The target was the dTTP/UTP pyrophosphatase of Wolbachia sp. subsp. Drosophila simulans.

Target sequence: MTERSLNNLILASSSKRRIALLKQINIEPGLILPADIDEAPLKKELPKDYSIRMAKSKAEKIQSSNPNYFVLGVDTVVACGRRILLKAENVEQAEKCIRLLSGRRHRVYTSVCLLTPDQSKQHIRTVVTIVKFKRLSEQEIKYYLASEEWKNRAGGCNIQGLAGVFVLFLRGSYSSVIGLPLHETYCLLSNYFNFNLY

Starting binder sequence: GPPIKLLLEIDKQMTLRLRLVFADNEEDVKAQLIADVPLDATDEEIAAEVRRMGQRVKKHFPQITEEMIEKAIAEGLKKFHQ

Modelled complex:
């Protein structure tokens, strides 16, 4: 028997991209509830540690009100070196981020945290992907900023859109850069849910 | 204000999927709940299940009212029977 609905699973994210990625592999959580937590990085917090803490905190927040559910928390962080590039909320922030990434490698960390109902198990996976942008011309920067595809994206990056032209290489997981590492997420869920993907 | 909508879908397994969606717009889903019921579920059985789903959404989004849930049920069933 193949289940397409996971009634006991909550996705602790309202990200349309993460919902679509899960649906791409025939996984639809029975409940989607975004976590509203303080997402400020801690002083000198490293990007990987930040992504892990956020994914864990989001899952914990949702499970505190839903203790009998599996909860999947997710967080995606764009970093240049140790510098965390938060969501671009305005064009000035987006421009600063894109200029910083121009001609450089950056890292995208996506952490997933699966909490089980028995509270004795927490499963965390972090996927790191290296992305290199070409050196951008002034015209390319202006065109990208005008597209508004940078809005509400970590570091202003939307490589599924126009910024895909900037990518010289990607080492790691494309789905992780988009917002959810499909392989790692499927593996975690497969320990508890019975799907027949193929 | 932002609507809460009920979508009814028949899947390949011949079950009726009830999808209750709370969103500000197509790009900003605030919550989504899924329940599967038998394909031969009556309108009353469907409404009962959606009301249970609605109580769960209301716990997280107090702006959602019973009236909004009932309207979503009525509109969803109307479209399904067309």
């Amino acid at each position: 028997m193949t289940e397409r609905s996971l009634n006991n699973l909550i996705l602790a994210s309202s990200s349309k991209r993460r919902i679509a990625l899960l649906k791409q592999i025939n996984i639809e959580p029975g409940l989607i509830l975004p976590a509203d937590i303080d997402e400020a990085p801690l002083k000198k917090e490293l990007p990987k540690d930040y992504s892990i803490r956020m994914a864990k905190s989001k899952a914990e927040k949702i499970q505190s009100s839903n203790p009998n559910y599996f909860v999947l928390g997710v967080d995606t962080v764009v970093a240049c070196g140790r510098r965390i590039l938060l969501k671009a909320e305005n064009v000035e922030q987006a421009e600063k981020c894109i200029r910083l990434l121009s001609g450089r490698r950056h890292r995208v960390y996506t952490s997933v945290c699966l909490l089980t109902p028995d509270q004795s198990k927490q499963h965390i996976r972090t996927v790191v992907t290296i992305v290199k942008f070409k050196r951008l011309s002034e015209q390319e920067i202006k065109y990208y900023l005008a597209s508004e595809e940078w809005k509400n994206r970590a570091g202003g990056c939307n490589i599924q859109g126009l910024a895909g032209v900037f990518v010289l290489f990607l080492r790691g997981s494309y789905s992780s850069v988009i917002g959810l590492p499909l392989h790692e997420t499927y593996c975690l869920l497969s320990n508890y849910f019975n799907f027949n993907l193929y | 204000g932002p609507p809460i909508k009920l979508l009814l879908e028949i899947d390949k397994q011949m079950t009726l999927r009830l999808r209750l969606v709370f969103a500000d717009n197509e790009e900003d889903v605030k919550a989504q709940l899924i329940a599967d019921v038998p394909l031969d579920a009556t309108d009353e059985e469907i409404a009962a299940e959606v009301r249970r789903m609605g109580q769960r959404v209301k716990k997280h989004f107090p702006q959602i009212t019973e009236e909004m849930i009932e309207k979503a049920i009525a509109e969803g069933l109307k479209k399904f029977h067309q």

All structures and effects on binding were computed rather than measured, and they may be mistaken.

The first step, L33Q+F61W, altered Leu33 in the binder's third strand and Phe61 in a loop. Neither had assignable contacts, because the starting design could not be placed reliably on the target. The pair was predicted to destabilize the complex, and the starting design remained the incumbent. The variant's placement was also uncertain, so contacts could not explain the result, nor could either mutation be blamed alone.

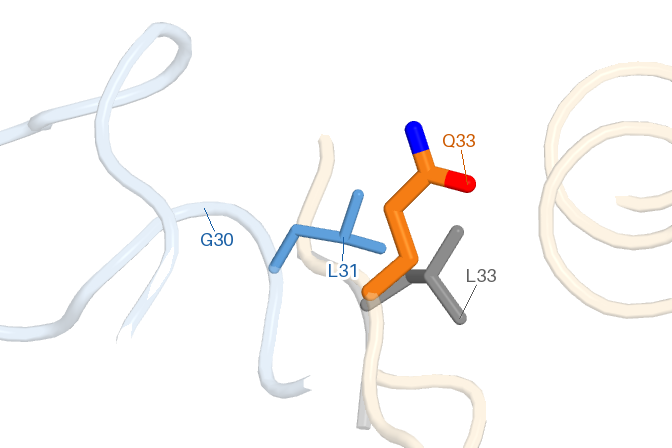
L33Q beside target Gly30 and Leu31, with the old side chain in gray, the new one in orange and target residues in blue. The close-ups each come from a single predicted structure, whose polar contacts are dashed; only those that persist from model to model count as bonds in the text.

The second step, L33A, shortened the same leucine, whose contacts were unknown, to a methyl side chain. This mutation was predicted to stabilize the complex and was carried forward. The binder now took a defined position, its third strand forming backbone hydrogen bonds with target Gly30 and Ile32, while Ala33 only grazed target Gly30 and Leu31. A small side chain probably let the backbones approach more closely than leucine or glutamine allowed.

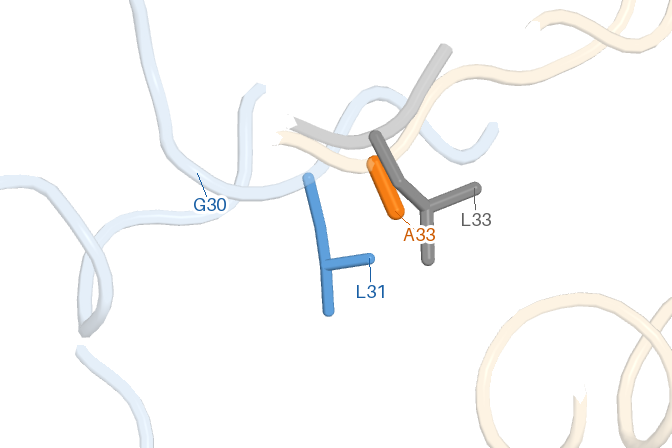
L33A beside target Gly30 and Leu31.

Next, R19E reversed a charge in the binder's second strand, where Arg19 formed a salt bridge with target Glu28 and lay near the similarly charged target Lys23. The prediction was a large destabilization of the complex. The variant had no dependable binding position, plausibly because repulsion from Glu28 outweighed any attraction between the new glutamate and Lys23.

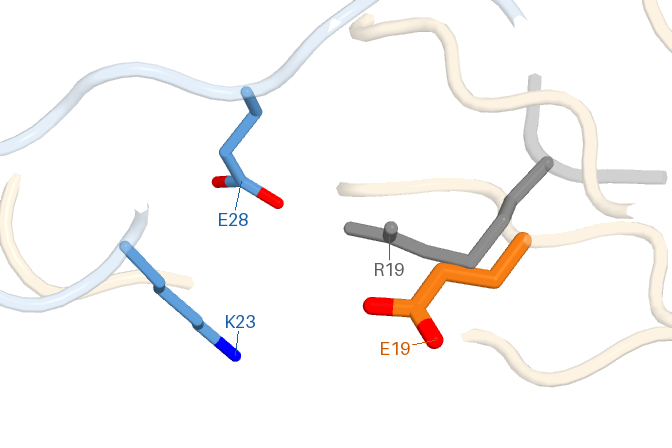
R19E with target Lys23 and Glu28.

V29N placed a polar amide in a binder loop where Val29 had lightly touched target Ser14. Predicted stability was essentially unchanged, and the incumbent was kept. Asn29 brushed target Ser14 and Lys16. Nearby, binder Asp28 gained packing against Lys16 while binder Glu27 lost its backbone hydrogen bond to that lysine, part of a set of shifts that may have cancelled out.

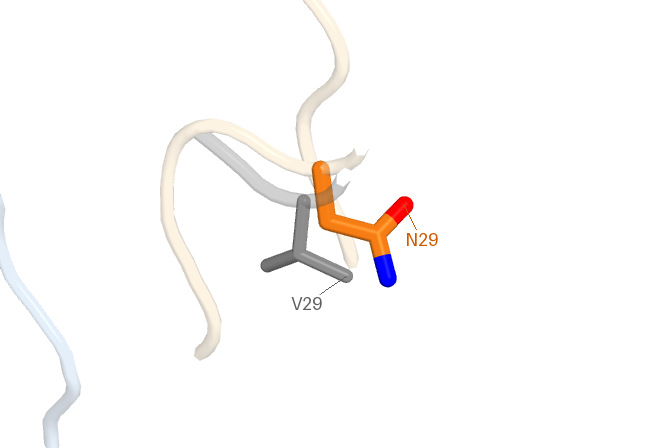
V29N, with no target residue near enough to be drawn.

In the fifth step, K30L removed a charge from the binder's third strand, where Lys30 had marginal contact with target Ser14, Ile32 and Pro34. It was predicted to destabilize the complex severely and was set aside. The binder could no longer be positioned with confidence, an effect that the lysine's faint contacts did not explain.

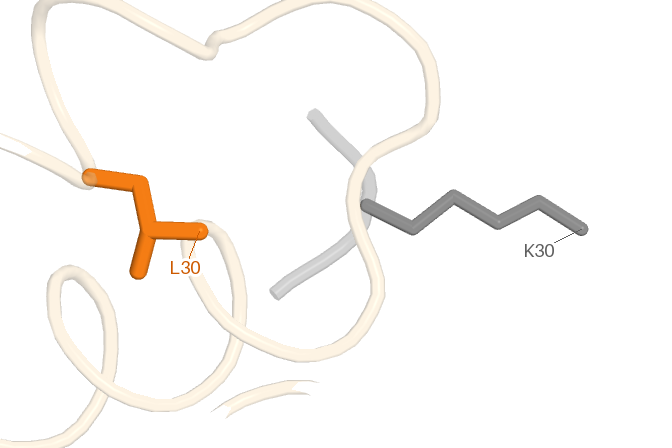
K30L, with the old binder superimposed on the new pose and no target residue near enough to be drawn.

A31L enlarged the neighbouring binder residue, Ala31, which skimmed target Ile32 and Leu33. The modelled complex was destabilized, so alanine stayed. Leu31 touched the same residues just as lightly, suggesting that its bulk bought no useful packing. Hydrogen bonds from the preceding loop were rearranged, and binder Arg56 lost both its packing against target Leu31 and its hydrogen bond to target Tyr69, perhaps because the binder had shifted.

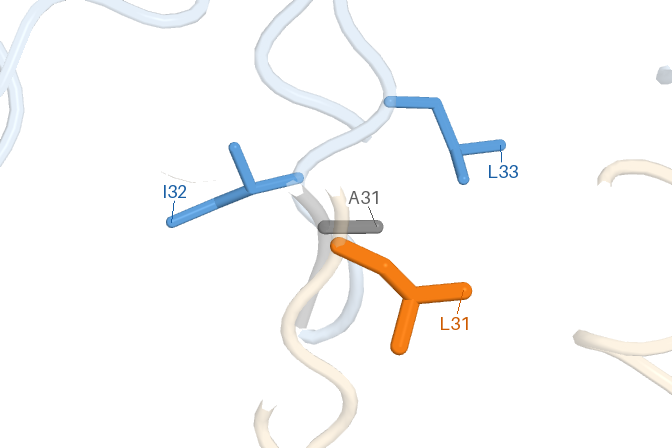
A31L with target Ile32 and Leu33.

The seventh step, I4V+A31G, trimmed binder Ile4, a first-strand residue without persistent target contact, and removed the methyl group of Ala31 near target Ile32 and Leu33. Together the mutations left predicted stability about where it was, and neither was retained. Gly31 grazed only Ile32. Binder Ile34 lost its packing against target Glu28, while binder Val57, His60 and Phe61 settled differently around target Leu33 and Pro34. Position 31 seemed to tolerate shrinking better than growth.

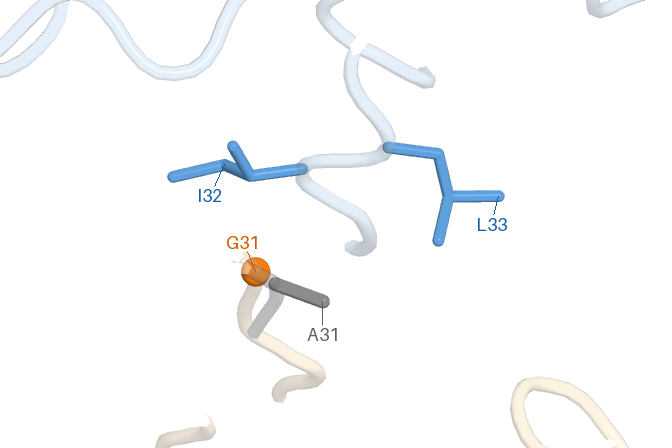
A31G with target Ile32 and Leu33.

K30F+K79E replaced binder Lys30, in slight contact with target Ser14, Ile32 and Pro34, and binder Lys79, which sat in the second helix without a lasting target partner. The combination was predicted to destabilize the complex and was dropped. Phe30 engaged the same residues no more firmly than lysine had. Among other shifts, binder Arg56 again lost its packing against target Leu31, which may have contributed, although the mutations' effects could not be separated.

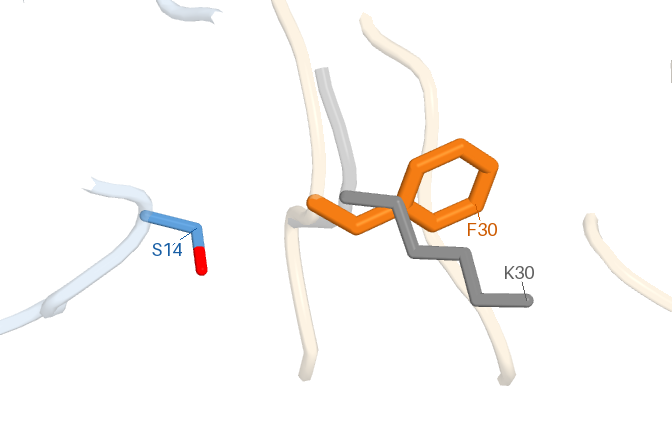
K30F with target Ser14.

The ninth step was E27K+I34V. Binder Glu27, in a loop, hydrogen-bonded through its backbone to target Lys16, while Ile34, in the third strand, lay against target Glu28 and Gly30 and shared a backbone hydrogen bond with the latter. A less stable complex was predicted, leaving the incumbent in place. The backbone bonds survived, but Val34 no longer packed against Glu28. That contact had been lost harmlessly in the seventh step, so placing a positive charge near Lys16 may also have mattered.

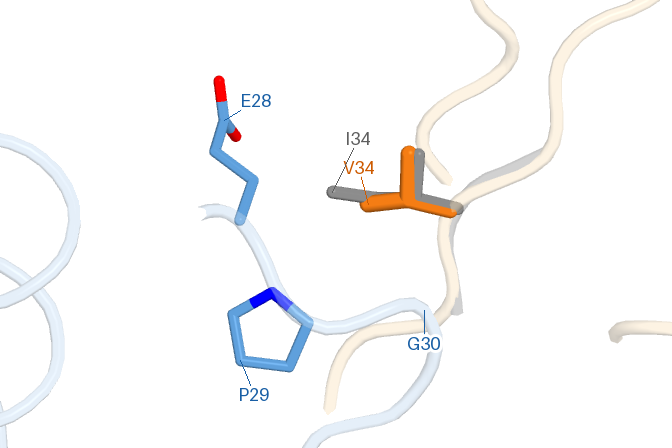
I34V with target Glu28, Pro29 and Gly30.

Q32M+A33L altered the middle of the binder's third strand, where Gln32 rested on target Ile32 and paired with its backbone, and Ala33 lightly touched target Gly30 and Leu31. This pair was predicted to destabilize the complex and was not kept. No reliable binding position remained. The return of leucine was the likely cause, since every design with a larger residue than alanine there lacked one, but methionine was never tested alone.

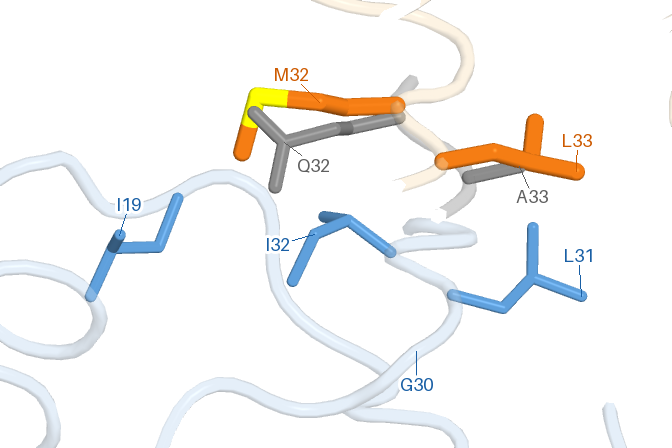
Q32M+A33L with target Ile19, Gly30, Leu31 and Ile32.

Further along that strand, A35D added a carboxylate where Ala35 just reached target Asn7. The computed effect on stability was neutral, and the incumbent stood. Asp35 hydrogen-bonded to Asn7, but losses elsewhere, including the salt bridge from binder Arg19 to target Glu28, may have offset the gain. This also suggested that R19E had done more than simply remove that bridge.

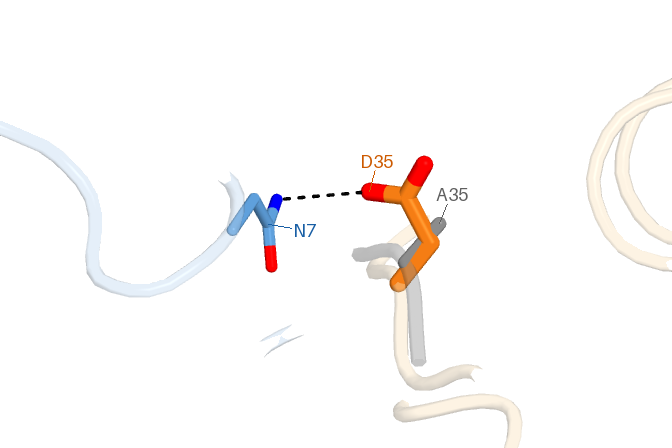
A35D with target Asn7.

The twelfth step, V29F+I34S, changed binder Val29, which grazed target Ser14, and Ile34, which lay against target Glu28 and Gly30. The mutations were predicted to stabilize the complex, and both joined L33A in the incumbent. Phe29 nestled against target Ser14, Ile19 and Ile32. Ser34 kept the backbone bond to Gly30 and the packing against Glu28, to which it now also hydrogen-bonded, as did binder Gln32. The ring probably covered a hydrophobic patch beyond the reach of valine or asparagine, while the hydroxyl suited the acidic Glu28, but neither mutation was isolated.

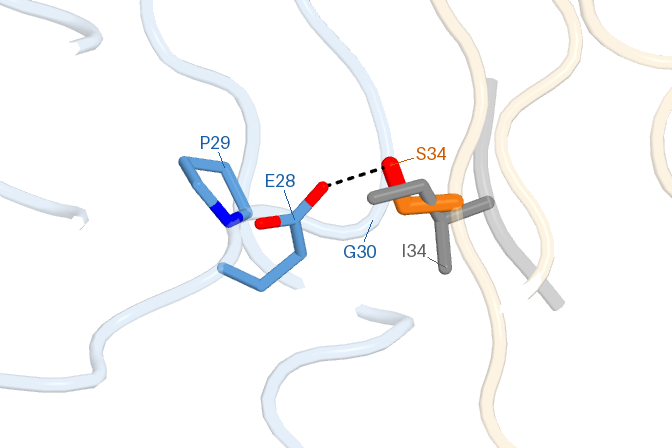
I34S with target Glu28, Pro29 and Gly30.

K30L was then applied to this incumbent, in which binder Lys30 faintly contacted target Ile32 and Pro34. Predicted stability hardly moved, and lysine was retained. Leu30 made only glancing contact with target Ser14 and Pro34. The contrast with the fifth step suggested that the interactions around binder Phe29 and Ser34 made the interface more tolerant of this mutation.

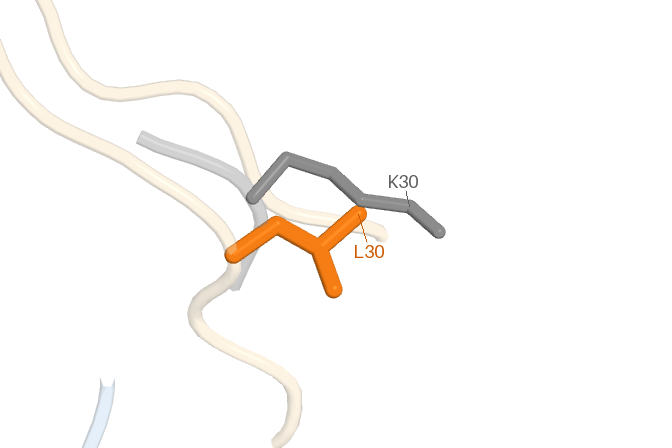
K30L, with no target residue close enough to appear.

In the fourteenth step, V57L lengthened a side chain in the binder's first helix, where Val57 brushed target Leu31. It was predicted to stabilize the complex and was adopted. Leu57 still touched Leu31 only lightly, so its contacts did not explain the gain, although it may have helped to seat the helix.

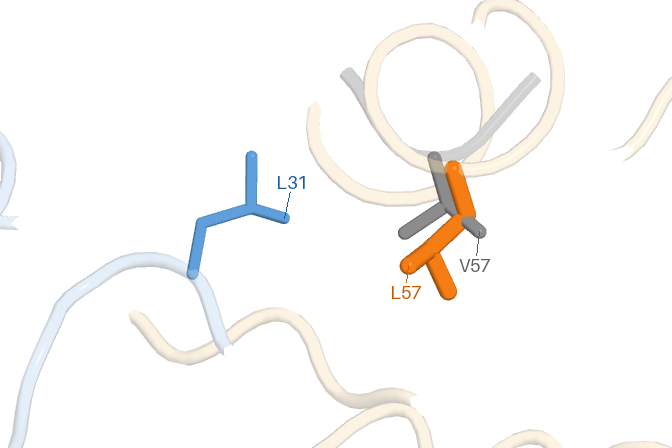
V57L with target Leu31.

The best design overall was therefore V29F+L33A+I34S+V57L, which had a confidently modelled interface and was predicted to form a far more stable complex than the starting design.

Final binder sequence: GPPIKLLLEIDKQMTLRLRLVFADNEEDFKAQASADVPLDATDEEIAAEVRRMGQRLKKHFPQITEEMIEKAIAEGLKKFHQ

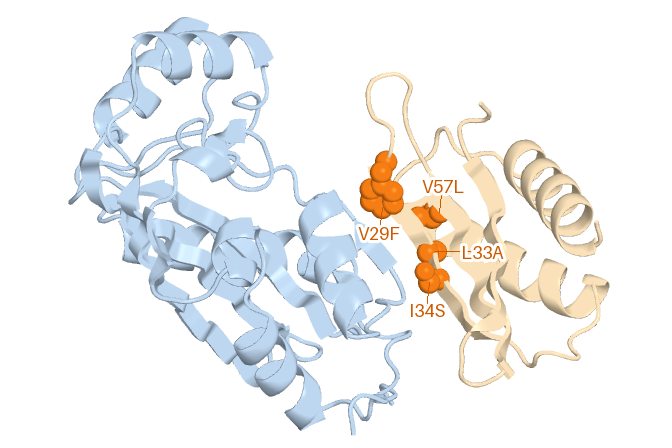
The whole final complex, with the target in pale blue, the binder in pale orange and side chains that differ from the start as orange spheres.

For this target, the predictions favored a binder strand whose Gln32 and Ser34 paired with the backbone of target Ile32 and Gly30, with alanine at binder position 33 and a small residue at 31. They favored an aromatic ring at binder position 29, against target Ser14, Lys16, Ile19 and Ile32, in combination with a small hydrogen-bond donor at 34. Target Glu28 was met by salt bridges from binder Arg17 and Arg19 and by hydrogen bonds from Gln32 and Ser34, while binder Asp28 formed a salt bridge with target Lys16.

In the binder's first helix, leucine was preferred to valine at position 57. Around it, binder Arg56, His60 and Phe61 covered target Leu31, Leu33 and Pro34, and binder Lys59 and His60 hydrogen-bonded to the target's Ser65 backbone and to Asn66, respectively, although none of these binder residues was tested alone. The predictions argued against an acidic residue at binder position 19 and against bulk at 31 or 33. Hydrophobic replacements for binder Lys30 brought no predicted benefit and, depending on the rest of the interface, could carry a large cost.